A loop tryptophan sits amid the site that this antibody Fv is designed to recognize on a gamma-glutamylcyclotransferase family protein from Persephonella. None of these binders has been made or assayed, so all structures and binding effects are predictions.

Target sequence: MTDHLFVYGTLKRGYRLHHYLKNSRFVSEGFVKGYRMYLVSWYPAVVKGDGIVYGEVYKIDERTLKIIDRVEDEGSLYVREIENVETEKGIIPCYIYIYRGKVEGLKEIKSGRF

Starting design: VH: QVQLVQSGAEVKKPGSSVKVSCKASGGTFSDYPYSWVRQAPGQGLEWMGWIVPIVNVTNYAQKFQGRVIITADESSNTAYMELNSLKSEDTAVYYCAKEPDYDGASPREYLGLGLGIWGQGTMVTVSS VL: DIVLTQTPLSLPVSLGDQASISCRSSQSLLDEFGLTFLHWYLQKPGQSPKLLIYKVSNRASGVPDRFSGSGSGTDFTLKISRVEAEDLGVYFCSQSNLGMIYTFGAGTKLELK

Backbone model:
């Protein structure tokens, strides 16, 4: 259980889906180890791997979490997990959406930054 | 209502290179793929590759790997396609194209919208 | 590589006719998430292609409801319920995937008898 969400793609500030977090509190930038980033269509997805993914941490409520589960197609395209995100404020356990599909044929974003 | 405006027609000799530009206006440039598709006279459509400008990531069709370079300039909202080592078979109209902008609620709604926005095309003629 | 085979390659019609164009894929286009990225385009002479139908059956913005798409797996159909003069041109089926890689059929020319 956590009340923090780590976002690495289109939910970040300045991106298309950020309006779903407009009532949530920005906490810090951060990163998570053990993931690699790929493009799924025109937006990013992460899978377990030997890389680093960078993003933003938000404090969210249950209503926002339910909405984002639907936006991320949780249980089909993505699965929600908890990971320890490293931030300048220390380690924060956060929800993260992990892509459930195959990555063969998808382009990797090797920088881990979208 | 994004619009894509391409550079003008070109005549090239075999062995040379061509660089076609595609200027985007009226929408978001940086975080959508820009595809290049060509059409030889009387022939079908052939996807060449794309770029996602904000991450500077490209993907090229296998046929063009090693000959095509797709780039983007965020400051001018312009994508470029360069094709090297031209042959007469490269004579074609070259299009830039993209999927429409969409910020729907679910990936199932906005994935795979097809190439809904096309530039006017750039005729490239390769002859000796 | 996926091959899309369109039939017929030429389709002569009278205005007001119903028209039907087939697109067959060399392998199933149903992905692991139950999605199918099969699209239809119309290209008139001297013009860029225009998207008509995306994801099998969804009409693009501004496309009249006389255009409909159907199919699944490997077999897909575009229908025009009443052909009008503005519908003449070459129709391409196309498929894409989550990597944004595109393949096109060879085209079907819709032309007056």
């Amino acid at each position: 259980m956590t009340d923090h969400l780590f976002v690495y793609g289109t939910l970040k500030r300045g991106y298309r889906l950020h309006h779903y977090l407009k009532n949530s509190r920005f906490v810090s930038e951060g990163f998570v180890k053990g993931y690699r980033m790929y493009l799924v269509s025109w937006y990013p997805a992460v899978v377990k791997g030997d890389g680093i993914v960078y993003g933003e941490v938000y404090k969210i409520d249950e209503r926002t979490l339910k909405i984002i589960d639907r936006v991320e197609d949780e249980g089909s395209l993505y699965v929600r997990e908890i990971e320890n995100v490293e931030t300048e404020k220390g380690i924060i356990p956060c929800y993260i959406y992990i892509y459930r599909g195959k990555v063969e044929g998808l382009k990797e974003i090797k920088s881990g930054r979208f | 209502q994004v619009q894509l405006v391409q550079s003008g027609a070109e005549v090239k000799k075999p062995g040379s290179s061509v660089k076609v530009s595609c200027k985007a206006s009226g929408g978001t440039f940086s975080d959508y793929p820009y595809s290049w598709v060509r059409q030889a006279p009387g022939q079908g459509l052939e996807w060449m590759g794309w770029i996602v400008p904000i991450v500077n990531v490209t993907n090229y069709a296998q046929k063009f790997q090693g000959r095509v370079i797709i780039t983007a300039d965020e400051s001018s909202n312009t994508a470029y396609m360069e094709l090297n080592s031209l042959k007469s078979e490269d004579t074609a109209v070259y299009y830039c194209a993209k999927e429409p902008d969409y910020d729907g609620a679910s990936p199932r709604e906005y994935l795979g919208l097809g190439l809904g926005i096309w530039g006017q095309g750039t005729m490239v003629t390769v002859s000796s | 590589d996926i091959v899309l085979t369109q039939t017929p390659l030429s389709l002569p019609v009278s205005l007001g006719d119903q028209a039907s164009i087939s697109c067959r894929s060399s392998q199933s286009l149903l992905d692991e998430f139950g999605l199918t990225f099969l699209h239809w385009y119309l290209q008139k002479p001297g013009q860029s292609p225009k998207l008509l139908i995306y994801k099998v059956s969804n009409r693009a913005s501004g496309v009249p409801d006389r255009f409909s798409g159907s199919g699944s797996g490997t077999d897909f159909t575009l229908k025009i319920s009443r052909v009008e003069a503005e519908d003449l041109g070459v129709y391409f089926c196309s498929q894409s995937n989550l990597g944004m890689i595109y393949t096109f059929g060879a085209g079907t020319k819709l032309e007056l008898k």

Numbering runs sequentially along each chain, without an antibody scheme. Binder residues are marked heavy or light, and all others belong to the target.

## Candidate 1

What does heavy D31Y do to the starting design?

Result: It is predicted to strengthen binding, and it is carried forward. In CDR-H1, the aspartate only grazes Tyr15, Arg16 and Trp42. The tyrosine rests against these residues and Phe114, and hydrogen-bonds to the Arg16 backbone. Its ring probably fills an aromatic patch poorly suited to a short, charged side chain.

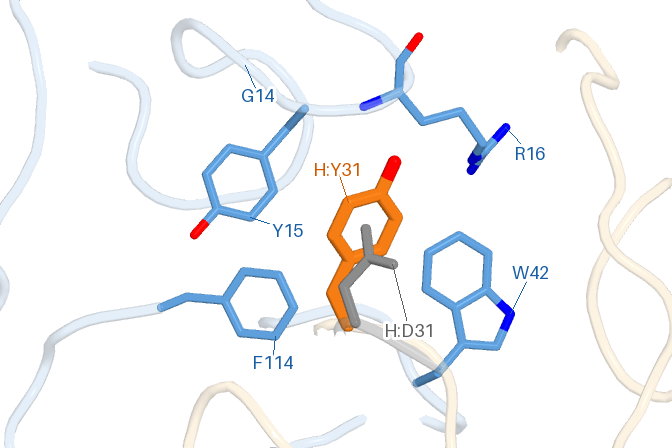
Heavy D31Y, with the old side chain gray, the new one orange, and target residues including Tyr15, Arg16, Trp42 and Phe114 blue. In every panel, a dashed line is a polar contact in that particular model; the description keeps to bonds found in a majority of the models.

## Candidate 2

How does heavy V55W compare with the best design so far?

Result: Predicted affinity falls sharply, so valine stays. This CDR-H2 residue sits against Ile109 and Phe114, whereas the tryptophan variant cannot be placed reliably. The patch may need valine's compact shape.

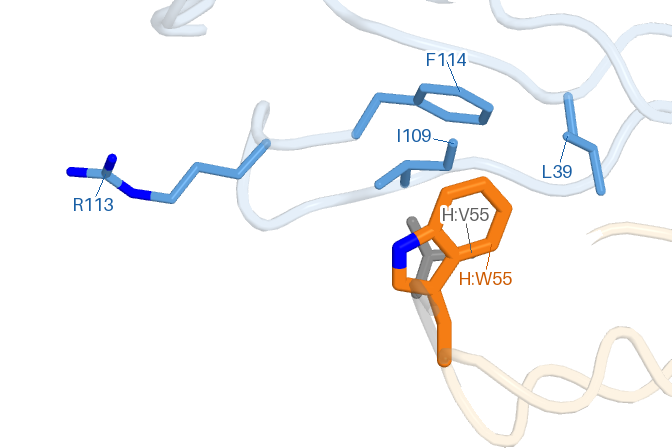
Heavy V55W near Leu39, Ile109, Arg113 and Phe114.

## Candidate 3

What follows from heavy L111V/light L98V?

Result: The pair underperforms in silico and is dropped. Heavy Val111 keeps the leucine's contact with Ser41. Light Val98 retains the Val40 contact and backbone hydrogen bond to Ser41, and adds Leu106. These local contacts do not explain the decline, although heavy Tyr31 loses touch with Trp42.

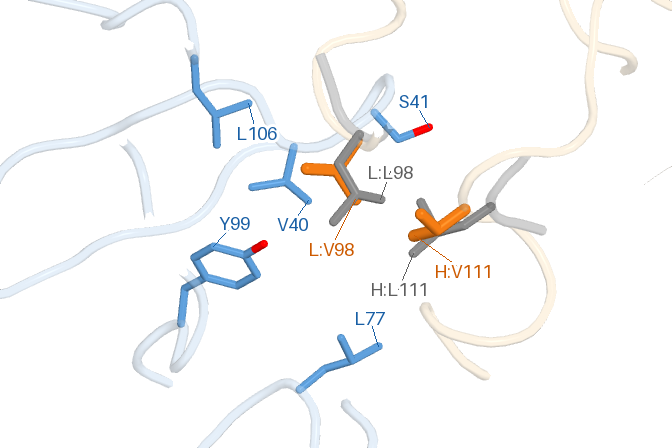
Heavy L111V/light L98V with Val40, Ser41, Leu77 and Leu106.

## Candidate 4

What is the effect of heavy W50D?

Result: Predicted affinity is far lower, and tryptophan is retained. Its broad ring in CDR-H2 lies against Leu39 and Lys107, while aspartate finds no lasting partner. Heavy Tyr31 also trades Arg16 and Trp42 for a hydrogen bond to the Gly14 backbone. Despite the nearby lysine, nonpolar surface seems more useful here than negative charge.

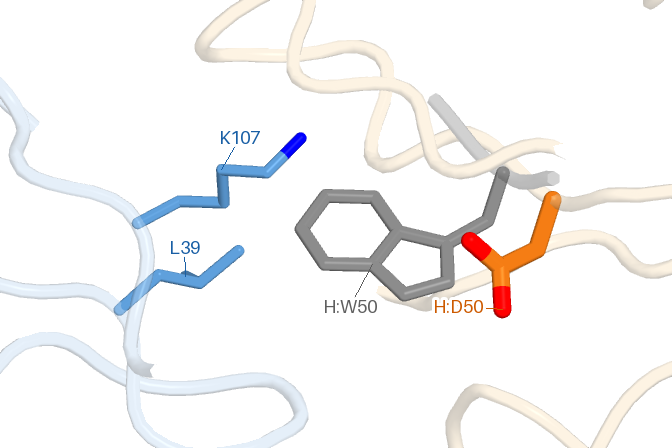
Heavy W50D beside Leu39 and Lys107.

## Candidate 5

How does heavy V55L fare?

Result: It is predicted to weaken binding greatly and is discarded. No trustworthy pose emerges to replace valine's fit against Ile109 and Phe114. Leucine is also hydrophobic and only one carbon larger, which suggests that shape matters here.

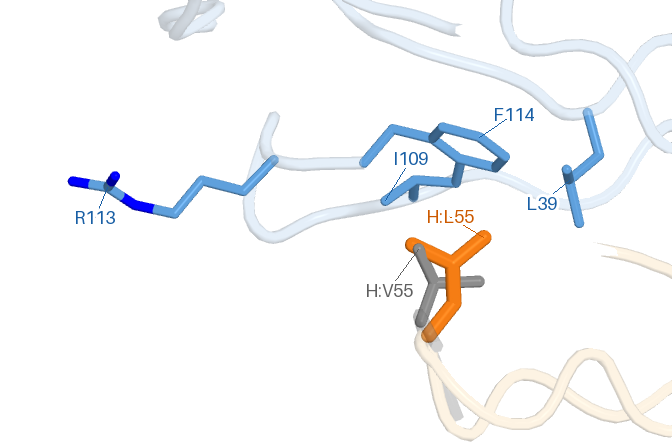
Heavy V55L, overlaid on the earlier design's pose, near Ile109 and Phe114.

## Candidate 6

What happens with heavy V57Q/light M100F?

Result: Predicted affinity falls steeply, and neither mutation is kept. Heavy Val57 contacts Leu39 and Lys107, and light Met100 in CDR-L3 contacts Ser41 and Trp42. The variant's placement is too uncertain to assign new contacts. Either glutamine's polarity or phenylalanine's rigid bulk could be responsible.

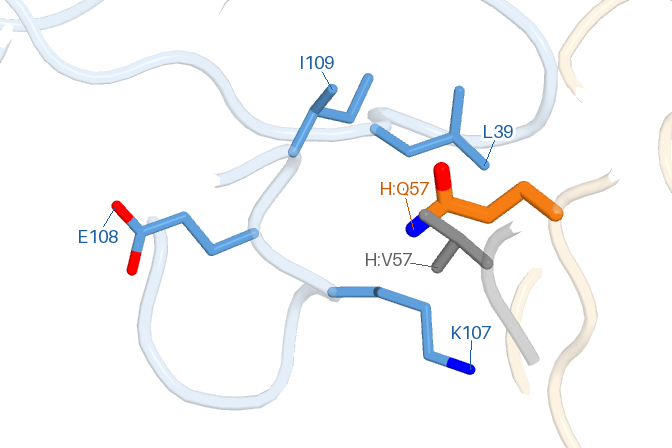
Heavy V57Q with Leu39, Lys107, Glu108 and Ile109.

## Candidate 7

Where does heavy Y31D/D103Y leave the design?

Result: Predicted affinity is lower, so the pair is set aside. Restored heavy Asp31 touches only Phe114. In CDR-H3, heavy Tyr103 leans on Arg16 where aspartate formed a salt bridge, and heavy Tyr102 loses its backbone hydrogen bond to that arginine. Both mutations remove polar bonds to Arg16, a plausible cost.

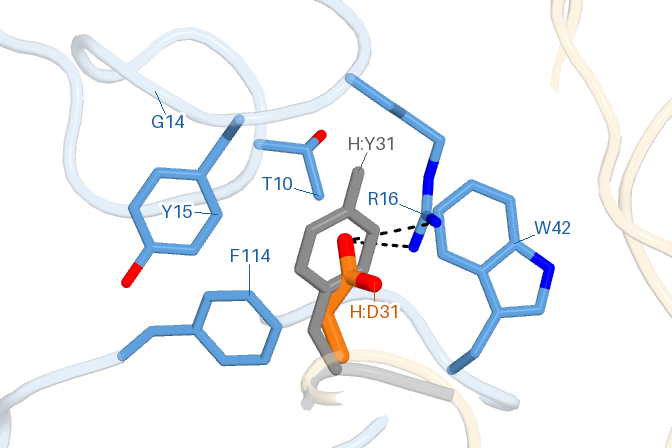
Heavy Y31D among Tyr15, Arg16, Trp42 and Phe114.

## Candidate 8

What comes of heavy I54Y/light M100H?

Result: The candidate badly underperforms in silico and is dropped. Heavy Tyr54 touches Tyr15, as isoleucine does. Light His100 hydrogen-bonds to Ser41 but lacks methionine's contact with Trp42. Heavy Tyr31 loses Trp42, Phe114 and its bond to Arg16, losses that new contacts from heavy Tyr102 apparently cannot offset.

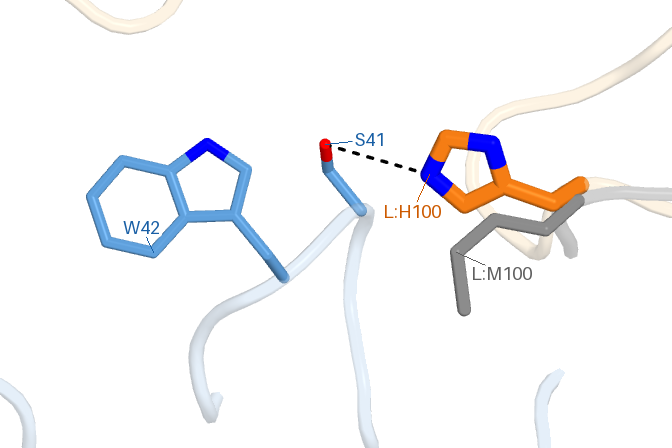
Light M100H next to Ser41 and Trp42.

## Candidate 9

How does the design respond to heavy I54N/light F33H?

Result: Predicted affinity rises, and both mutations join the best design so far. Heavy Asn54 only brushes Tyr15 and Phe114, where isoleucine rested on Tyr15. In CDR-L1, light His33 gives up Ser76 and Gly101, keeps Leu77 and Tyr99, and gains a hydrogen bond to Tyr99. Neighboring light Glu32 settles against Lys102. A polar ring may suit the tyrosine's hydroxyl, but neither mutation is tested alone.

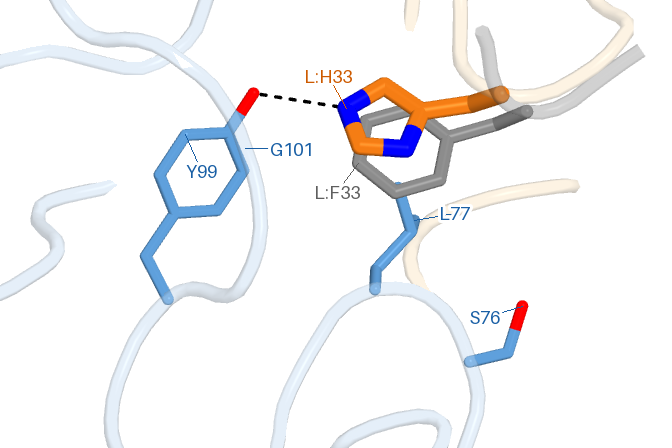
Light F33H with Ser76, Leu77, Tyr99 and Gly101.

## Candidate 10

What does heavy V55P/E99M do?

Result: It is predicted to weaken binding severely and is not kept. Heavy Pro55 still meets Ile109 and Phe114, and heavy Met99 presses on Trp42, which glutamate scarcely reaches. However, heavy Tyr31 loses Thr10, Trp42 and its bond to Arg16. Proline may distort CDR-H2, or methionine may displace the tyrosine.

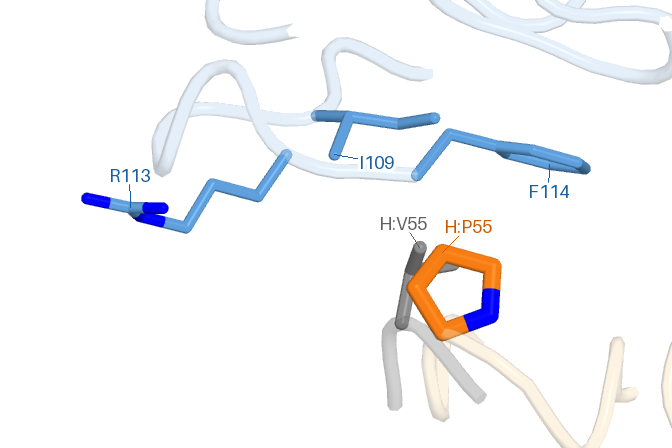
Heavy V55P beside Ile109, Arg113 and Phe114.

## Candidate 11

How does light L98V/M100F compare?

Result: Predicted affinity is much lower, so CDR-L3 stays unchanged. Light Val98 loses leucine's hold on Val40 and the Ser41 backbone, while light Phe100 keeps Ser41 but swaps Trp42 for Val40. The hydrogen bond from light His33 to Tyr99 also disappears. The loop probably depends on its original side chain shapes, though the pair does not show which matters more.

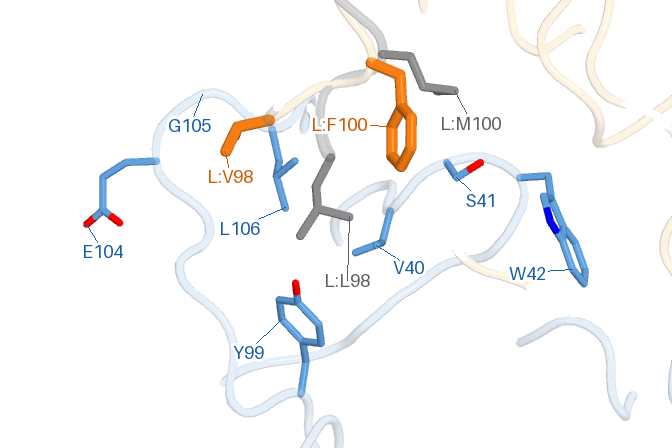
Light L98V/M100F near Val40, Ser41, Trp42 and Tyr99.

## Candidate 12

What follows from heavy V57F/L111F?

Result: The pair underperforms in silico by a wide margin and is discarded. Heavy Phe57 adds Glu108 to valine's contacts, and heavy Phe111 meets Tyr43 and Leu77 instead of Ser41. Meanwhile, heavy Val52 loses Leu39 and heavy Val55 loses Ile109. Larger rings may gain their contacts by prying other residues away.

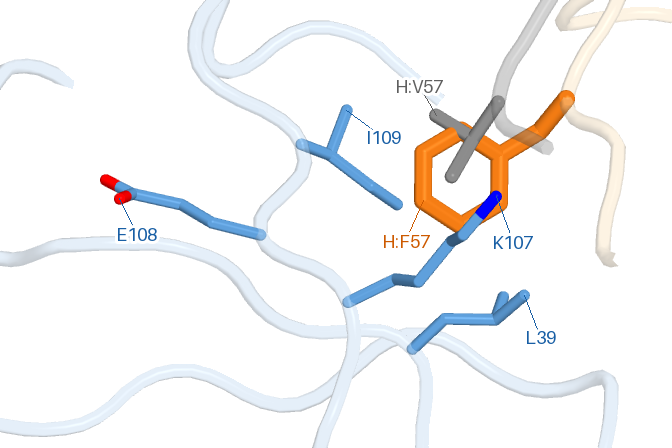
Heavy V57F with Leu39, Lys107, Glu108 and Ile109.

## Candidate 13

What is the effect of heavy P107R?

Result: Predicted affinity is higher, and the mutation is carried forward. The CDR-H3 proline touches Glu72, Asp73 and Leu77. Arginine instead forms a salt bridge with Glu72, lies along Tyr43 and Tyr78, and makes a backbone-to-backbone hydrogen bond with Val71. Its positive charge probably suits this acidic stretch, and it supplies the backbone NH that proline lacks. Heavy Ser106 also gains contact with Val71, and heavy Leu111 with Tyr43.

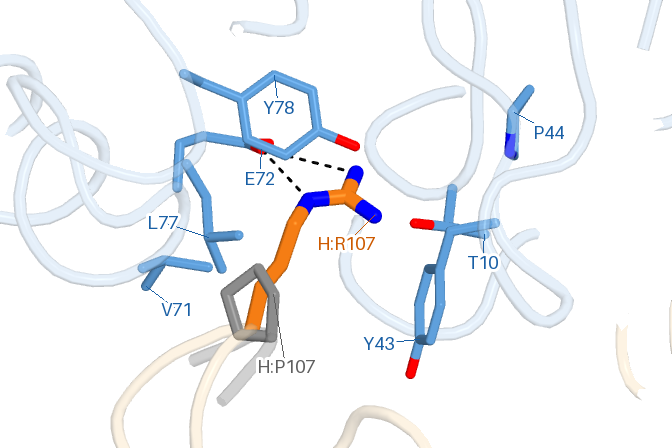
Heavy P107R among Tyr43, Val71, Glu72 and Tyr78.

## Candidate 14

How does heavy Y32I fare?

Result: Predicted affinity is about the same, so tyrosine stays. Either side chain touches Trp42, suggesting that a ring is unnecessary at this CDR-H1 position. Heavy Asp103 loses its salt bridge to Arg16, perhaps offset by new CDR-H3 contacts with Leu17 and Leu77.

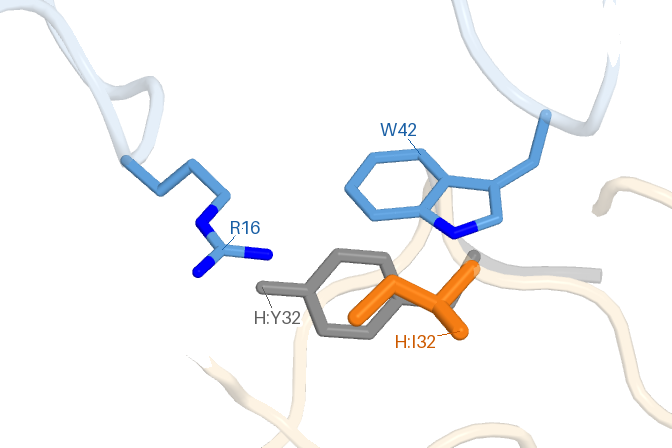
Heavy Y32I beside Arg16 and Trp42.

## Candidate 15

What about heavy Y32N?

Result: Predicted affinity holds roughly steady, and the mutation is not adopted. Asparagine also reaches Trp42, so the position appears to accept varied chemistry. Heavy Asp103 exchanges its Arg16 salt bridge for a hydrogen bond to His19, and heavy Glu99 gains one to Trp42.

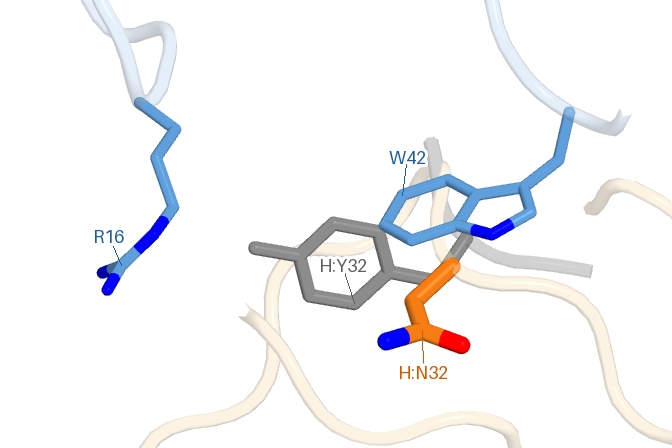
Heavy Y32N beside Arg16 and Trp42.

## Candidate 16

What happens with heavy Y110N?

Result: It performs about equally in silico, and the best design so far stands. Asparagine keeps tyrosine's contact with Tyr43 and adds a hydrogen bond to it, while heavy Tyr102 and heavy Asp103 lose their bonds to Arg16. Gains and losses may cancel.

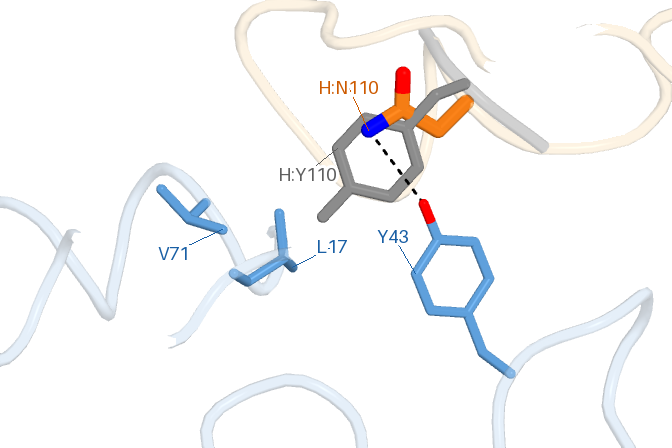
Heavy Y110N near Leu17, Tyr43 and Val71.

## Candidate 17

What does heavy N59S do?

Result: Predicted affinity is essentially unchanged, so asparagine remains. Both small polar side chains touch Lys107 from CDR-H2, which probably explains the tie.

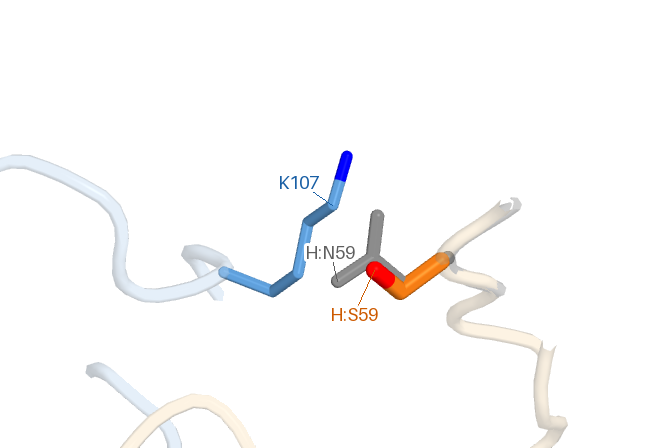
Heavy N59S next to Lys107.

## The design overall

The best design is candidate 13, carrying heavy D31Y/I54N/P107R and light F33H. Its predicted affinity is far higher than that of the starting design, and its interface is modelled with confidence.

Final design: VH: QVQLVQSGAEVKKPGSSVKVSCKASGGTFSYYPYSWVRQAPGQGLEWMGWIVPNVNVTNYAQKFQGRVIITADESSNTAYMELNSLKSEDTAVYYCAKEPDYDGASRREYLGLGLGIWGQGTMVTVSS VL: DIVLTQTPLSLPVSLGDQASISCRSSQSLLDEHGLTFLHWYLQKPGQSPKLLIYKVSNRASGVPDRFSGSGSGTDFTLKISRVEAEDLGVYFCSQSNLGMIYTFGAGTKLELK

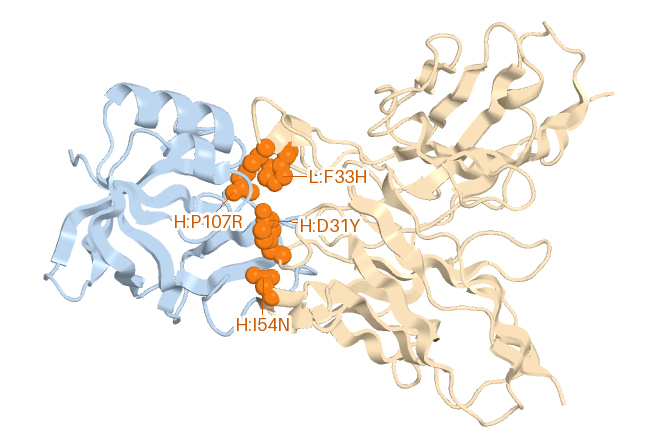
The final complex, with the target pale blue, the binder pale orange, and side chains that differ from the start as orange spheres.

## What this target wants

The predictions most clearly favor tyrosine at heavy 31, filling the patch around Tyr15, Arg16, Trp42 and Phe114, and arginine at heavy 107, pairing with Glu72 while heavy Arg108 pairs with Asp73. A hydrogen-bonding histidine at light 33, facing Tyr99, is supported only in combination with heavy Asn54.

They also favor keeping the broad ring of heavy Trp50 over Leu39 and Lys107, and compact heavy Val55 against Ile109 and Phe114. Paired mutations suggest retaining nonaromatic, hydrophobic heavy Val57, heavy Leu111, light Leu98 and light Met100. Heavy positions 32, 59 and 110 tolerate the substitutions tried.

The predictions disfavor larger side chains at heavy 55, aspartate at heavy 50, and combinations that pull heavy Tyr31 off Trp42, even when they add contacts elsewhere.